The target was a phosphotransferase system EIIB component type 2/3 domain-containing protein from Bacillota, with this sequence: MAEGKLILCVCGGGINTSLNAKNKINEYLSEQGIHDVEVIHAMIGDINPYRGRPNMVVVWMTQIDPTFDAPGVQGMSFVIGSKKAKAQLCEQIVQKLNEVCGG

The starting binder was a nanobody of 120 residues: QVQLVESGGGMVQPGGSLRLSCAASGFTVGNSDMSWVRRAPGKGPEWVSYIRARSGFTIYADSVKGRFTISRDNAKNTLYLQMNSLKPEDTALYYCARLDDTRRGLRIYWGQGTQVTVSS

Predicted structure:
């Protein structure tokens, strides 16, 4: 069986930017009735175990790593964006996740 | 106590350049995560750029990448945004922000902003 659905929020140095993204995404998922997606946060130095993982989208609170073989978005809007921008970003993340998970 | 004062805004034609400054007091710019944020007329805040405390690692929103450069001068305790190849879409009130990562959570301190208007 394939691994479950994952949203990985990655920060470069400050843990709270990725934690903020994680919390906002979890809030959105709960509002949408989505309960089969795990959301985690990690520092850039700790993400190598996730390299090559299927069913994953990365939310980058640092520079996007183009060698990391998973779809990703720039997530700083979760920290400093409008409510509308945050919601649009969550919609984009879920859409990308559904695309990689193959329905 | 924490104070951020932006300056350097103005009117400029498309393709022009401006350099924004943010004079900080009550904390050390070089030891703080700092950002530029803008608010266009009738819109909510849009993150523009970020510079990490100490290391000085920088990131940019896609809409400004390659045109804008965030930097700082720790001796003057000042943050900068060099804005090149300006477009009408860059018209906004530009804010300097300190992102303070504490045990109680992330706090954001804002200046009052400086207006940038790009029009022919």
């Amino acid at each position: 069986m394939a691994e479950g659905k994952l949203i990985l929020c990655v920060c470069g140095g400050g843990i709270n930017t990725s934690l903020n993204a994680k919390n906002k995404i979890n809030e959105y998922l709960s509002e949408q009735g989505i309960h089969d997606v795990e959301v985690i946060h990690a520092m850039i130095g700790d993400i190598n175990p996730y390299r090559g993982r299927p069913n994953m989208v990365v939310v980058w609170m640092t520079q996007i790593d183009p060698t990391f073989d998973a779809p990703g978005v720039q997530g700083m809007s979760f920290v400093i964006g409008s409510k509308k921008a945050k919601a649009q970003l969550c919609e984009q993340i879920v859409q990308k996740l559904n695309e990689v998970c193959g329905g | 106590q924490v104070q951020l004062v932006e300056s350097g805004g103005g009117m400029v034609q498309p393709g022009g350049s401006l350099r924004l400054s943010c004079a900080a007091s009550g904390f050390t710019v070089g030891n703080s995560d700092m950002s530029w944020v803008r608010r266009a007329p009738g819109k909510g805040p849009e993150w523009v750029s970020y510079i990490r405390a100490r290391s000085g690692f920088t990131i940019y929103a896609d809409s400004v990448k390659g045109r804008f450069t965030i930097s700082r001068d720790n001796a003057k305790n000042t943050l900068y945004l060099q804005m090149n190849s300006l477009k009408p879409e860059d018209t906004a009130l530009y804010y300097c922000a300190r992102l303070d990562d504490t045990r109680r959570g992330l706090r954001i301190y804002w200046g009052q902003g400086t207006q940038v208007t790009v029009s022919s």

Let's begin at the site, numbering each chain sequentially rather than by an antibody scheme. The target offered a hydrophobic patch of M76, V79 and I80, covered by the binder's framework residues V37, W47 and W110 and by L99 and L106 of CDR3. Polar target loops lay alongside: T62 and Q63 met CDR2, N16 met CDR3, and S82 shared a backbone hydrogen bond with binder P45.

Every structure and binding change here was computed rather than measured. Each design was built from, and compared with, the best so far, which I'll call the incumbent.

## Design 1

With F57L + I59S + D101R, which I'll write as F57->L + I59->S + D101->R, the predicted grip on the target loosened sharply, and the start remained the incumbent. In CDR2, F57 and I59 had rested against target T62 and Q63, while D101 in CDR3 had hydrogen-bonded to target N16. Shrinking a hydrophobic side chain and reversing a charge may have disturbed both areas, but the variant could not be placed reliably.

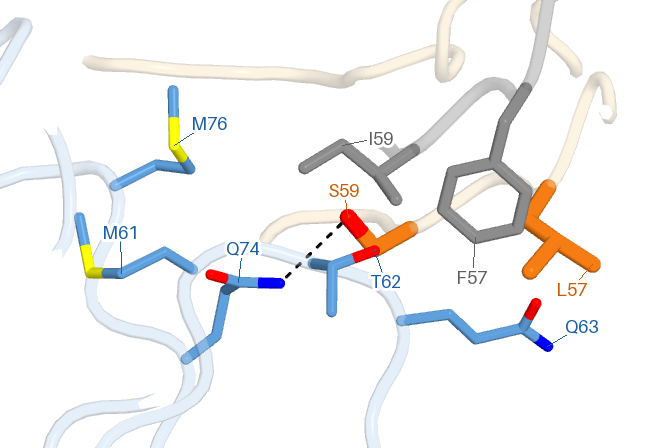
I59->S and F57->L are shown near target T62, Q63 and M76, with old side chains gray, new ones orange and target residues blue. Dashes in these pictures mark polar contacts in a single prediction; a bond that most other predictions lack is treated as absent in the text.

## Design 2

After R52->Y + F57->Y + R107->E, the complex was predicted to form more readily, and this became the incumbent. In CDR2, R52 had only grazed the target, whereas Y52 lay against target G12 and G13 and hydrogen-bonded to T17 and the M61 backbone. Glycines leave backbone exposed for a flat ring to cover, which plausibly helped. Binder Y50 also gained target M76, although position 57 lost its packing and CDR3 lost hydrogen bonds to target N16. Position 107 made no lasting contact.

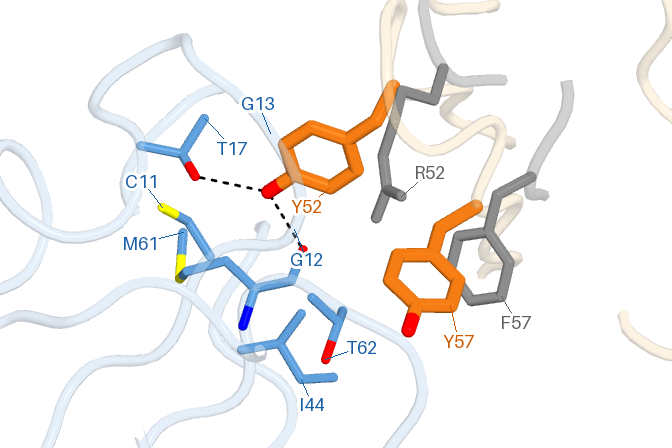
R52->Y and F57->Y appear beside target G12, G13, T17, M61 and T62.

## Design 3

Engineered into the incumbent, Y52->F + Y57->L + D100->E tightened predicted binding, and all three were carried forward. F52 gave up the tyrosine's hydrogen bonds and settled against target G13 and T62, suggesting that the hydroxyl was dispensable. L57 restored packing with target Q63, while E100 in CDR3 had no steady partner. Elsewhere, binder W47 gained target S77, D101 regained the target's N16 backbone, and I59 lost target M76.

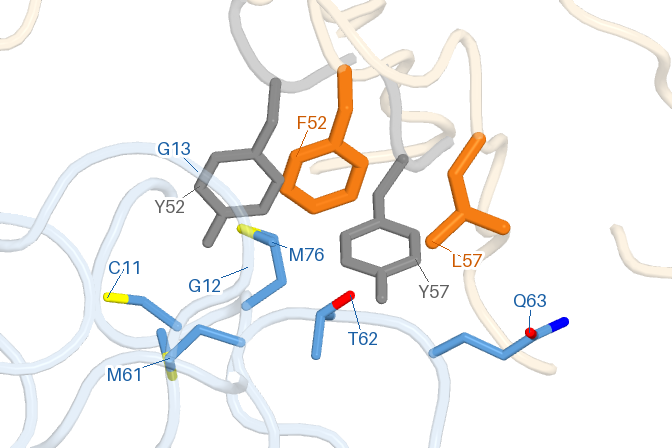
Y52->F and Y57->L are drawn with target G13, T62 and Q63.

## Design 4

For Y50->V + I108->Y, the model returned severely impaired binding, so the incumbent stayed. The Y50 ring in CDR2 had pressed against target M76, which the shorter valine scarcely reached. In CDR3, position 108 remained marginal, brushing target V79. Lost cover over the methionine is a reasonable explanation, though neither substitution was tested alone.

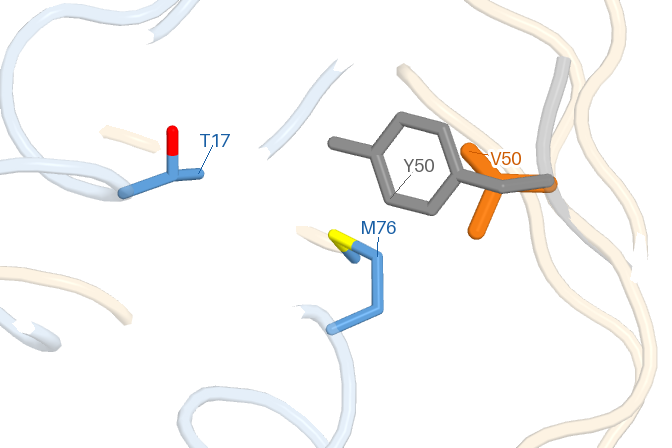
Y50->V is shown with target T17 and M76.

## Design 5

The modelled grip of G30->S + L57->F + T102->S loosened, and the design was set aside. F57 only skimmed target Q63, where leucine had packed, and nearby binder I59 lost target T62. CDR3 gained a backbone hydrogen bond from S102 to target N16, and L106 reached target T17, apparently without compensating. Position 30 in CDR1 stayed out of contact.

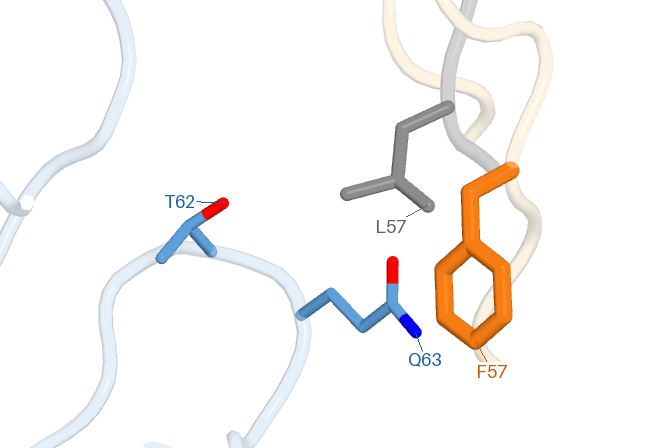
L57->F appears next to target T62 and Q63.

## Design 6

With R54->N + E107->R, the complex was expected to form more readily, giving a new incumbent with the original arginine back at 107. Neither position 54 in CDR2 nor 107 in CDR3 touched the target consistently, before or after. The contacts don't explain this gain.

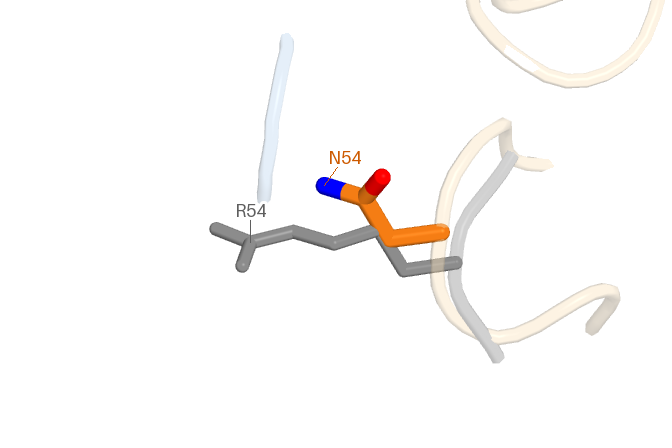
R54->N is shown with no target residue close enough to draw.

## Design 7

Introducing S35->N + L57->V + D101->G roughly preserved predicted binding, and the incumbent was kept. G101 lost the aspartate's hydrogen bond to the target's N16 backbone and most of its contact with I15. However, N35 in CDR1 now met target I80, V57 kept target Q63, and the binder's T58 backbone hydrogen-bonded to that same glutamine. Gains and losses may have cancelled.

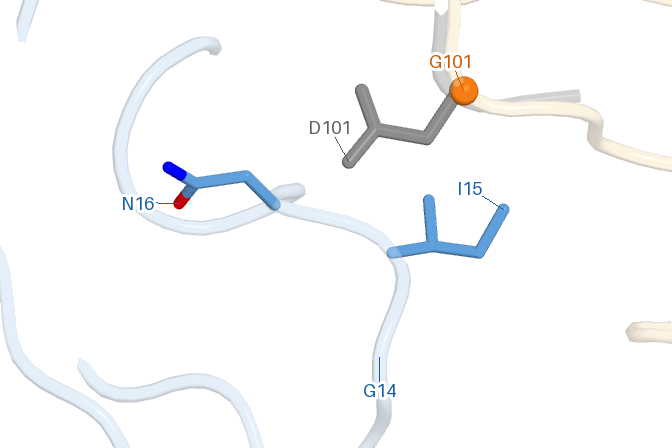
D101->G is drawn beside target G14, I15 and N16.

## Design 8

The prediction for F52->M + E100->P + L106->Q was greatly impaired binding, and none was retained. F52 had leaned on target T62 and L106 on target V79, while E100 had grazed target I15. No dependable bound structure emerged, so I can only suggest causes: a lost ring, a proline constraining CDR3, or a polar amide facing valine.

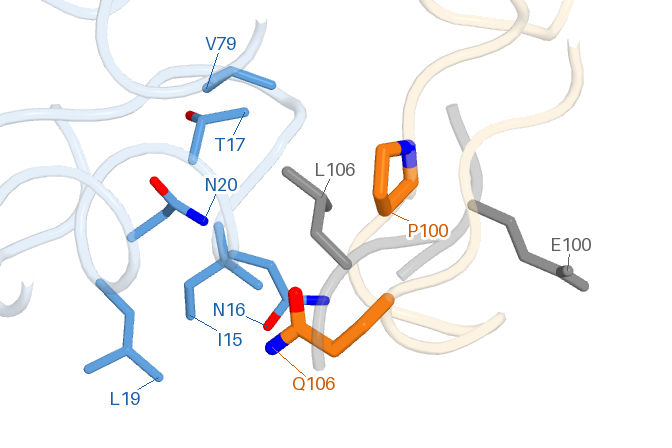
L106->Q and E100->P appear with target I15, N16 and V79.

## Design 9

The computed grip of L57->W + E100->S + L106->T loosened greatly, leaving the incumbent in place. W57 still lay against target Q63, and S100 gave up only a faint contact. The clearer change was at 106, where threonine left target V79 and merely brushed T17. That hints that the hydrophobic patch benefited from leucine's reach.

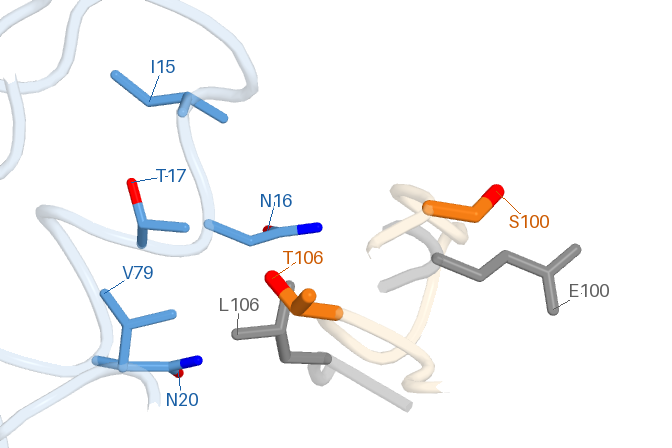
L106->T and E100->S are shown near target I15, T17 and V79.

## Design 10

After F52->L + I59->T + D101->V, the complex was predicted to form far less readily, and the design was dropped. F52 and I59 had covered target T62, with I59 also on Q63, and valine could not reproduce D101's hydrogen bond to target N16. As in design 1, positions 59 and 101 changed together and no trustworthy placement resulted, so their effects could not be separated.

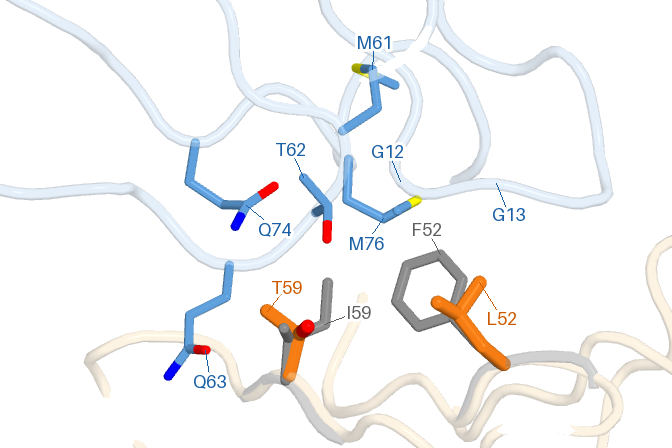
I59->T and F52->L, laid onto the earlier design's pose, are shown near target T62, Q63 and M76.

## Design 11

Built into the incumbent, D33->L + L57->F left predicted binding about the same and was not adopted. L33 in CDR1 contacted target I15, as aspartate had, and F57 kept target Q63. Binder Y50 added a hydrogen bond to the target's M76 backbone, and binder I59 and I108 added hydrophobic contacts. Notice that extra contacts did not guarantee a better design.

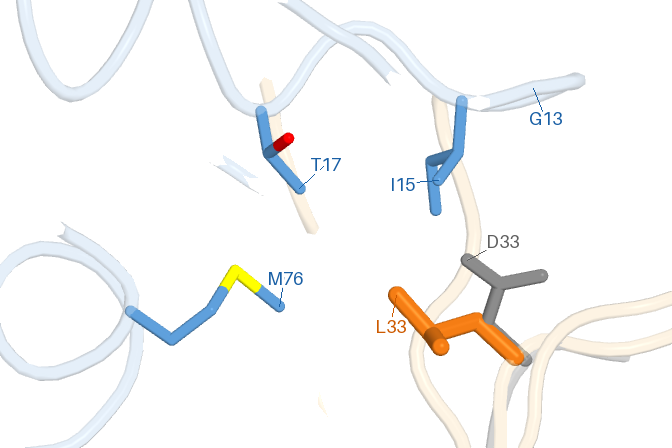
D33->L is drawn with target G13, I15, T17 and M76.

## Design 12

For D33->E + S35->T + I108->V, the model indicated impaired binding, and the incumbent held. E33 kept target I15, and T35 still only grazed target I80. The shorter V108 lost its light touch on target V79 and I80, while binder L99 and W47 lost target I80 and S77, respectively. Thinner cover there may have outweighed F52's added contact with target G12 and G13.

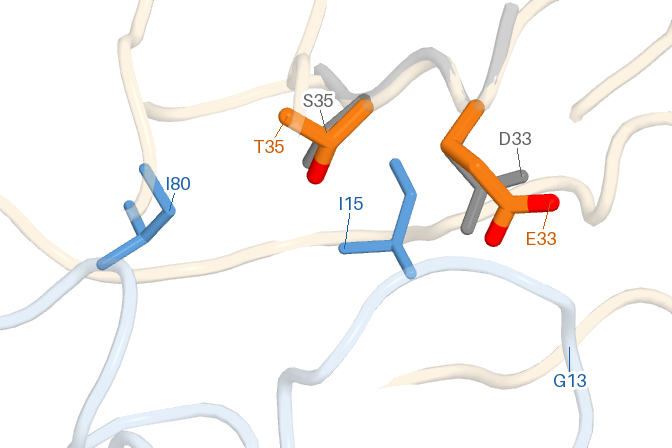
D33->E and S35->T appear beside target G13, I15 and I80.

## Design 13

With D33->W + L106->G, the predicted grip loosened, and neither substitution was kept. W33 spread across target G13, I15, T17 and M76 and hydrogen-bonded to the G13 backbone. But G106 abandoned target V79, binder W47 lost target I80, and D101 lost target I15 and N16. The broad new contact apparently did not repay those losses.

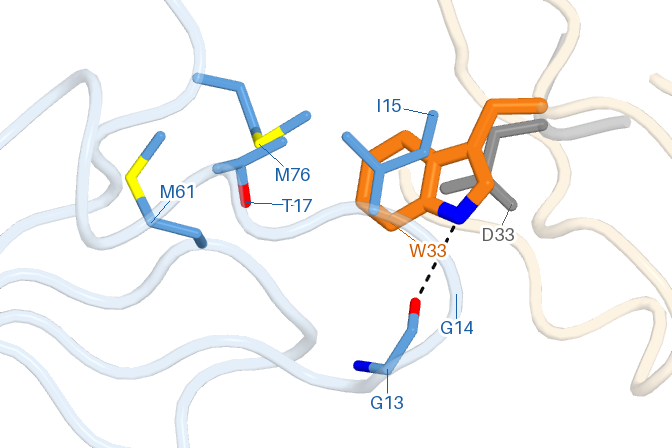
D33->W is shown among target G13, I15, T17 and M76.

## Design 14

Given D33->V + S35->L + F52->E, the complex was expected to form about as readily, so the incumbent remained. V33 kept target I15, L35 reached target M76, and E52 hydrogen-bonded to target T62 in place of ring packing. These contacts may have offset the loss of binder P45's bond to target S82 and of L99's contact with target I80.

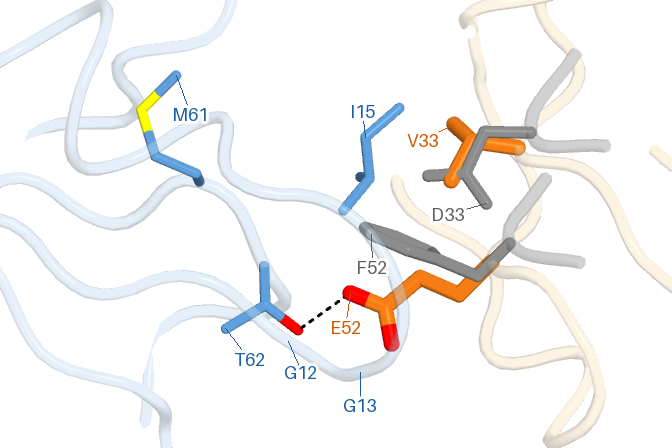
F52->E and D33->V are drawn near target G13, I15 and T62.

## Design 15

Engineered into the incumbent, Y50->P + L57->I weakened predicted binding drastically and was discarded. P50 still contacted target M76, while I57 scarcely reached target Q63. Those contacts hardly account for so large a drop. Proline removes a backbone hydrogen-bond donor, and it may have strained the strand leading into the CDR2 loop.

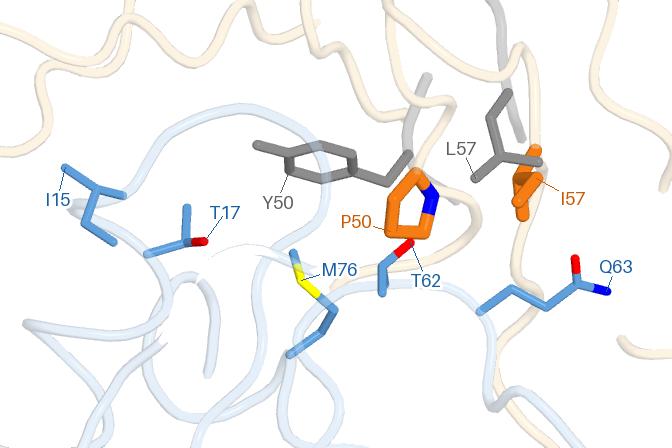
Y50->P and L57->I appear with target T62, Q63 and M76.

## Design 16

The computed result for N31->S + L57->Y + R107->E was impaired binding, and the incumbent stood. Y57 left target Q63 and only brushed T62, echoing its poor packing in design 2. Neither position 31 in CDR1 nor 107 made steady contact, so position 57 offers the most visible explanation, though a longer-range charge effect remains possible.

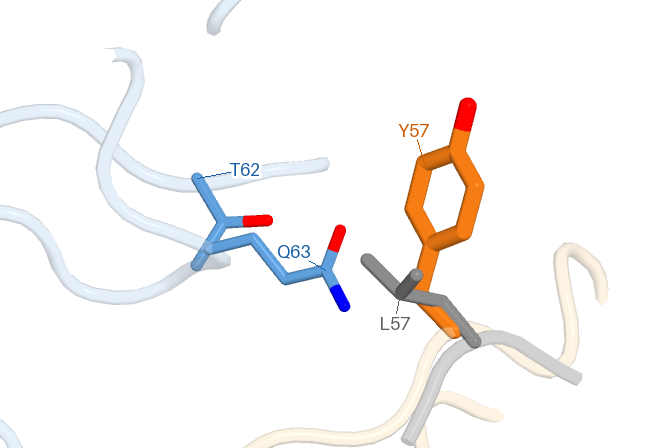
L57->Y is shown beside target T62 and Q63.

## What the target wanted

The best overall was design 6, predicted to bind far better than the start and differing from it by R52->F + R54->N + F57->L + D100->E. Here is its sequence: QVQLVESGGGMVQPGGSLRLSCAASGFTVGNSDMSWVRRAPGKGPEWVSYIFANSGLTIYADSVKGRFTISRDNAKNTLYLQMNSLKPEDTALYYCARLEDTRRGLRIYWGQGTQVTVSS

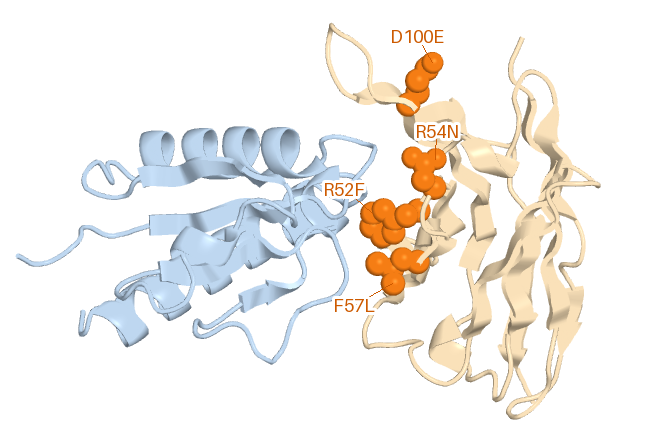
The whole final complex is shown with the target pale blue, the binder pale orange and side chains that differ from the start as orange spheres.

So what did the predictions favor? First, they favored hydrophobic cover over target M76, V79 and I80, supplied by binder V37, W47, Y50, L99 and L106, with P45 bonding to the target's S82 backbone alongside. Every design that replaced tyrosine at 50 or leucine at 106 fared worse, although always with other substitutions present.

Second, they favored nonpolar packing against target T62 and Q63, from binder F52, L57 and I59. Position 57 accepted valine or phenylalanine in some combinations, and 52 accepted a hydrogen-bonding glutamate in one, but both designs with a small polar residue at 59 fell far behind.

Third, binder D33 and D101 met the target's I15 and N16 loop with some latitude. Leucine or valine at 33 and glycine at 101 appeared in designs that held level, whereas arginine or valine at 101 accompanied large losses.

On these predictions, avoid shortening 50, 59 or 106, be wary of new prolines in the CDRs, and don't count on a fresh contact elsewhere to pay for uncovering the hydrophobic patch.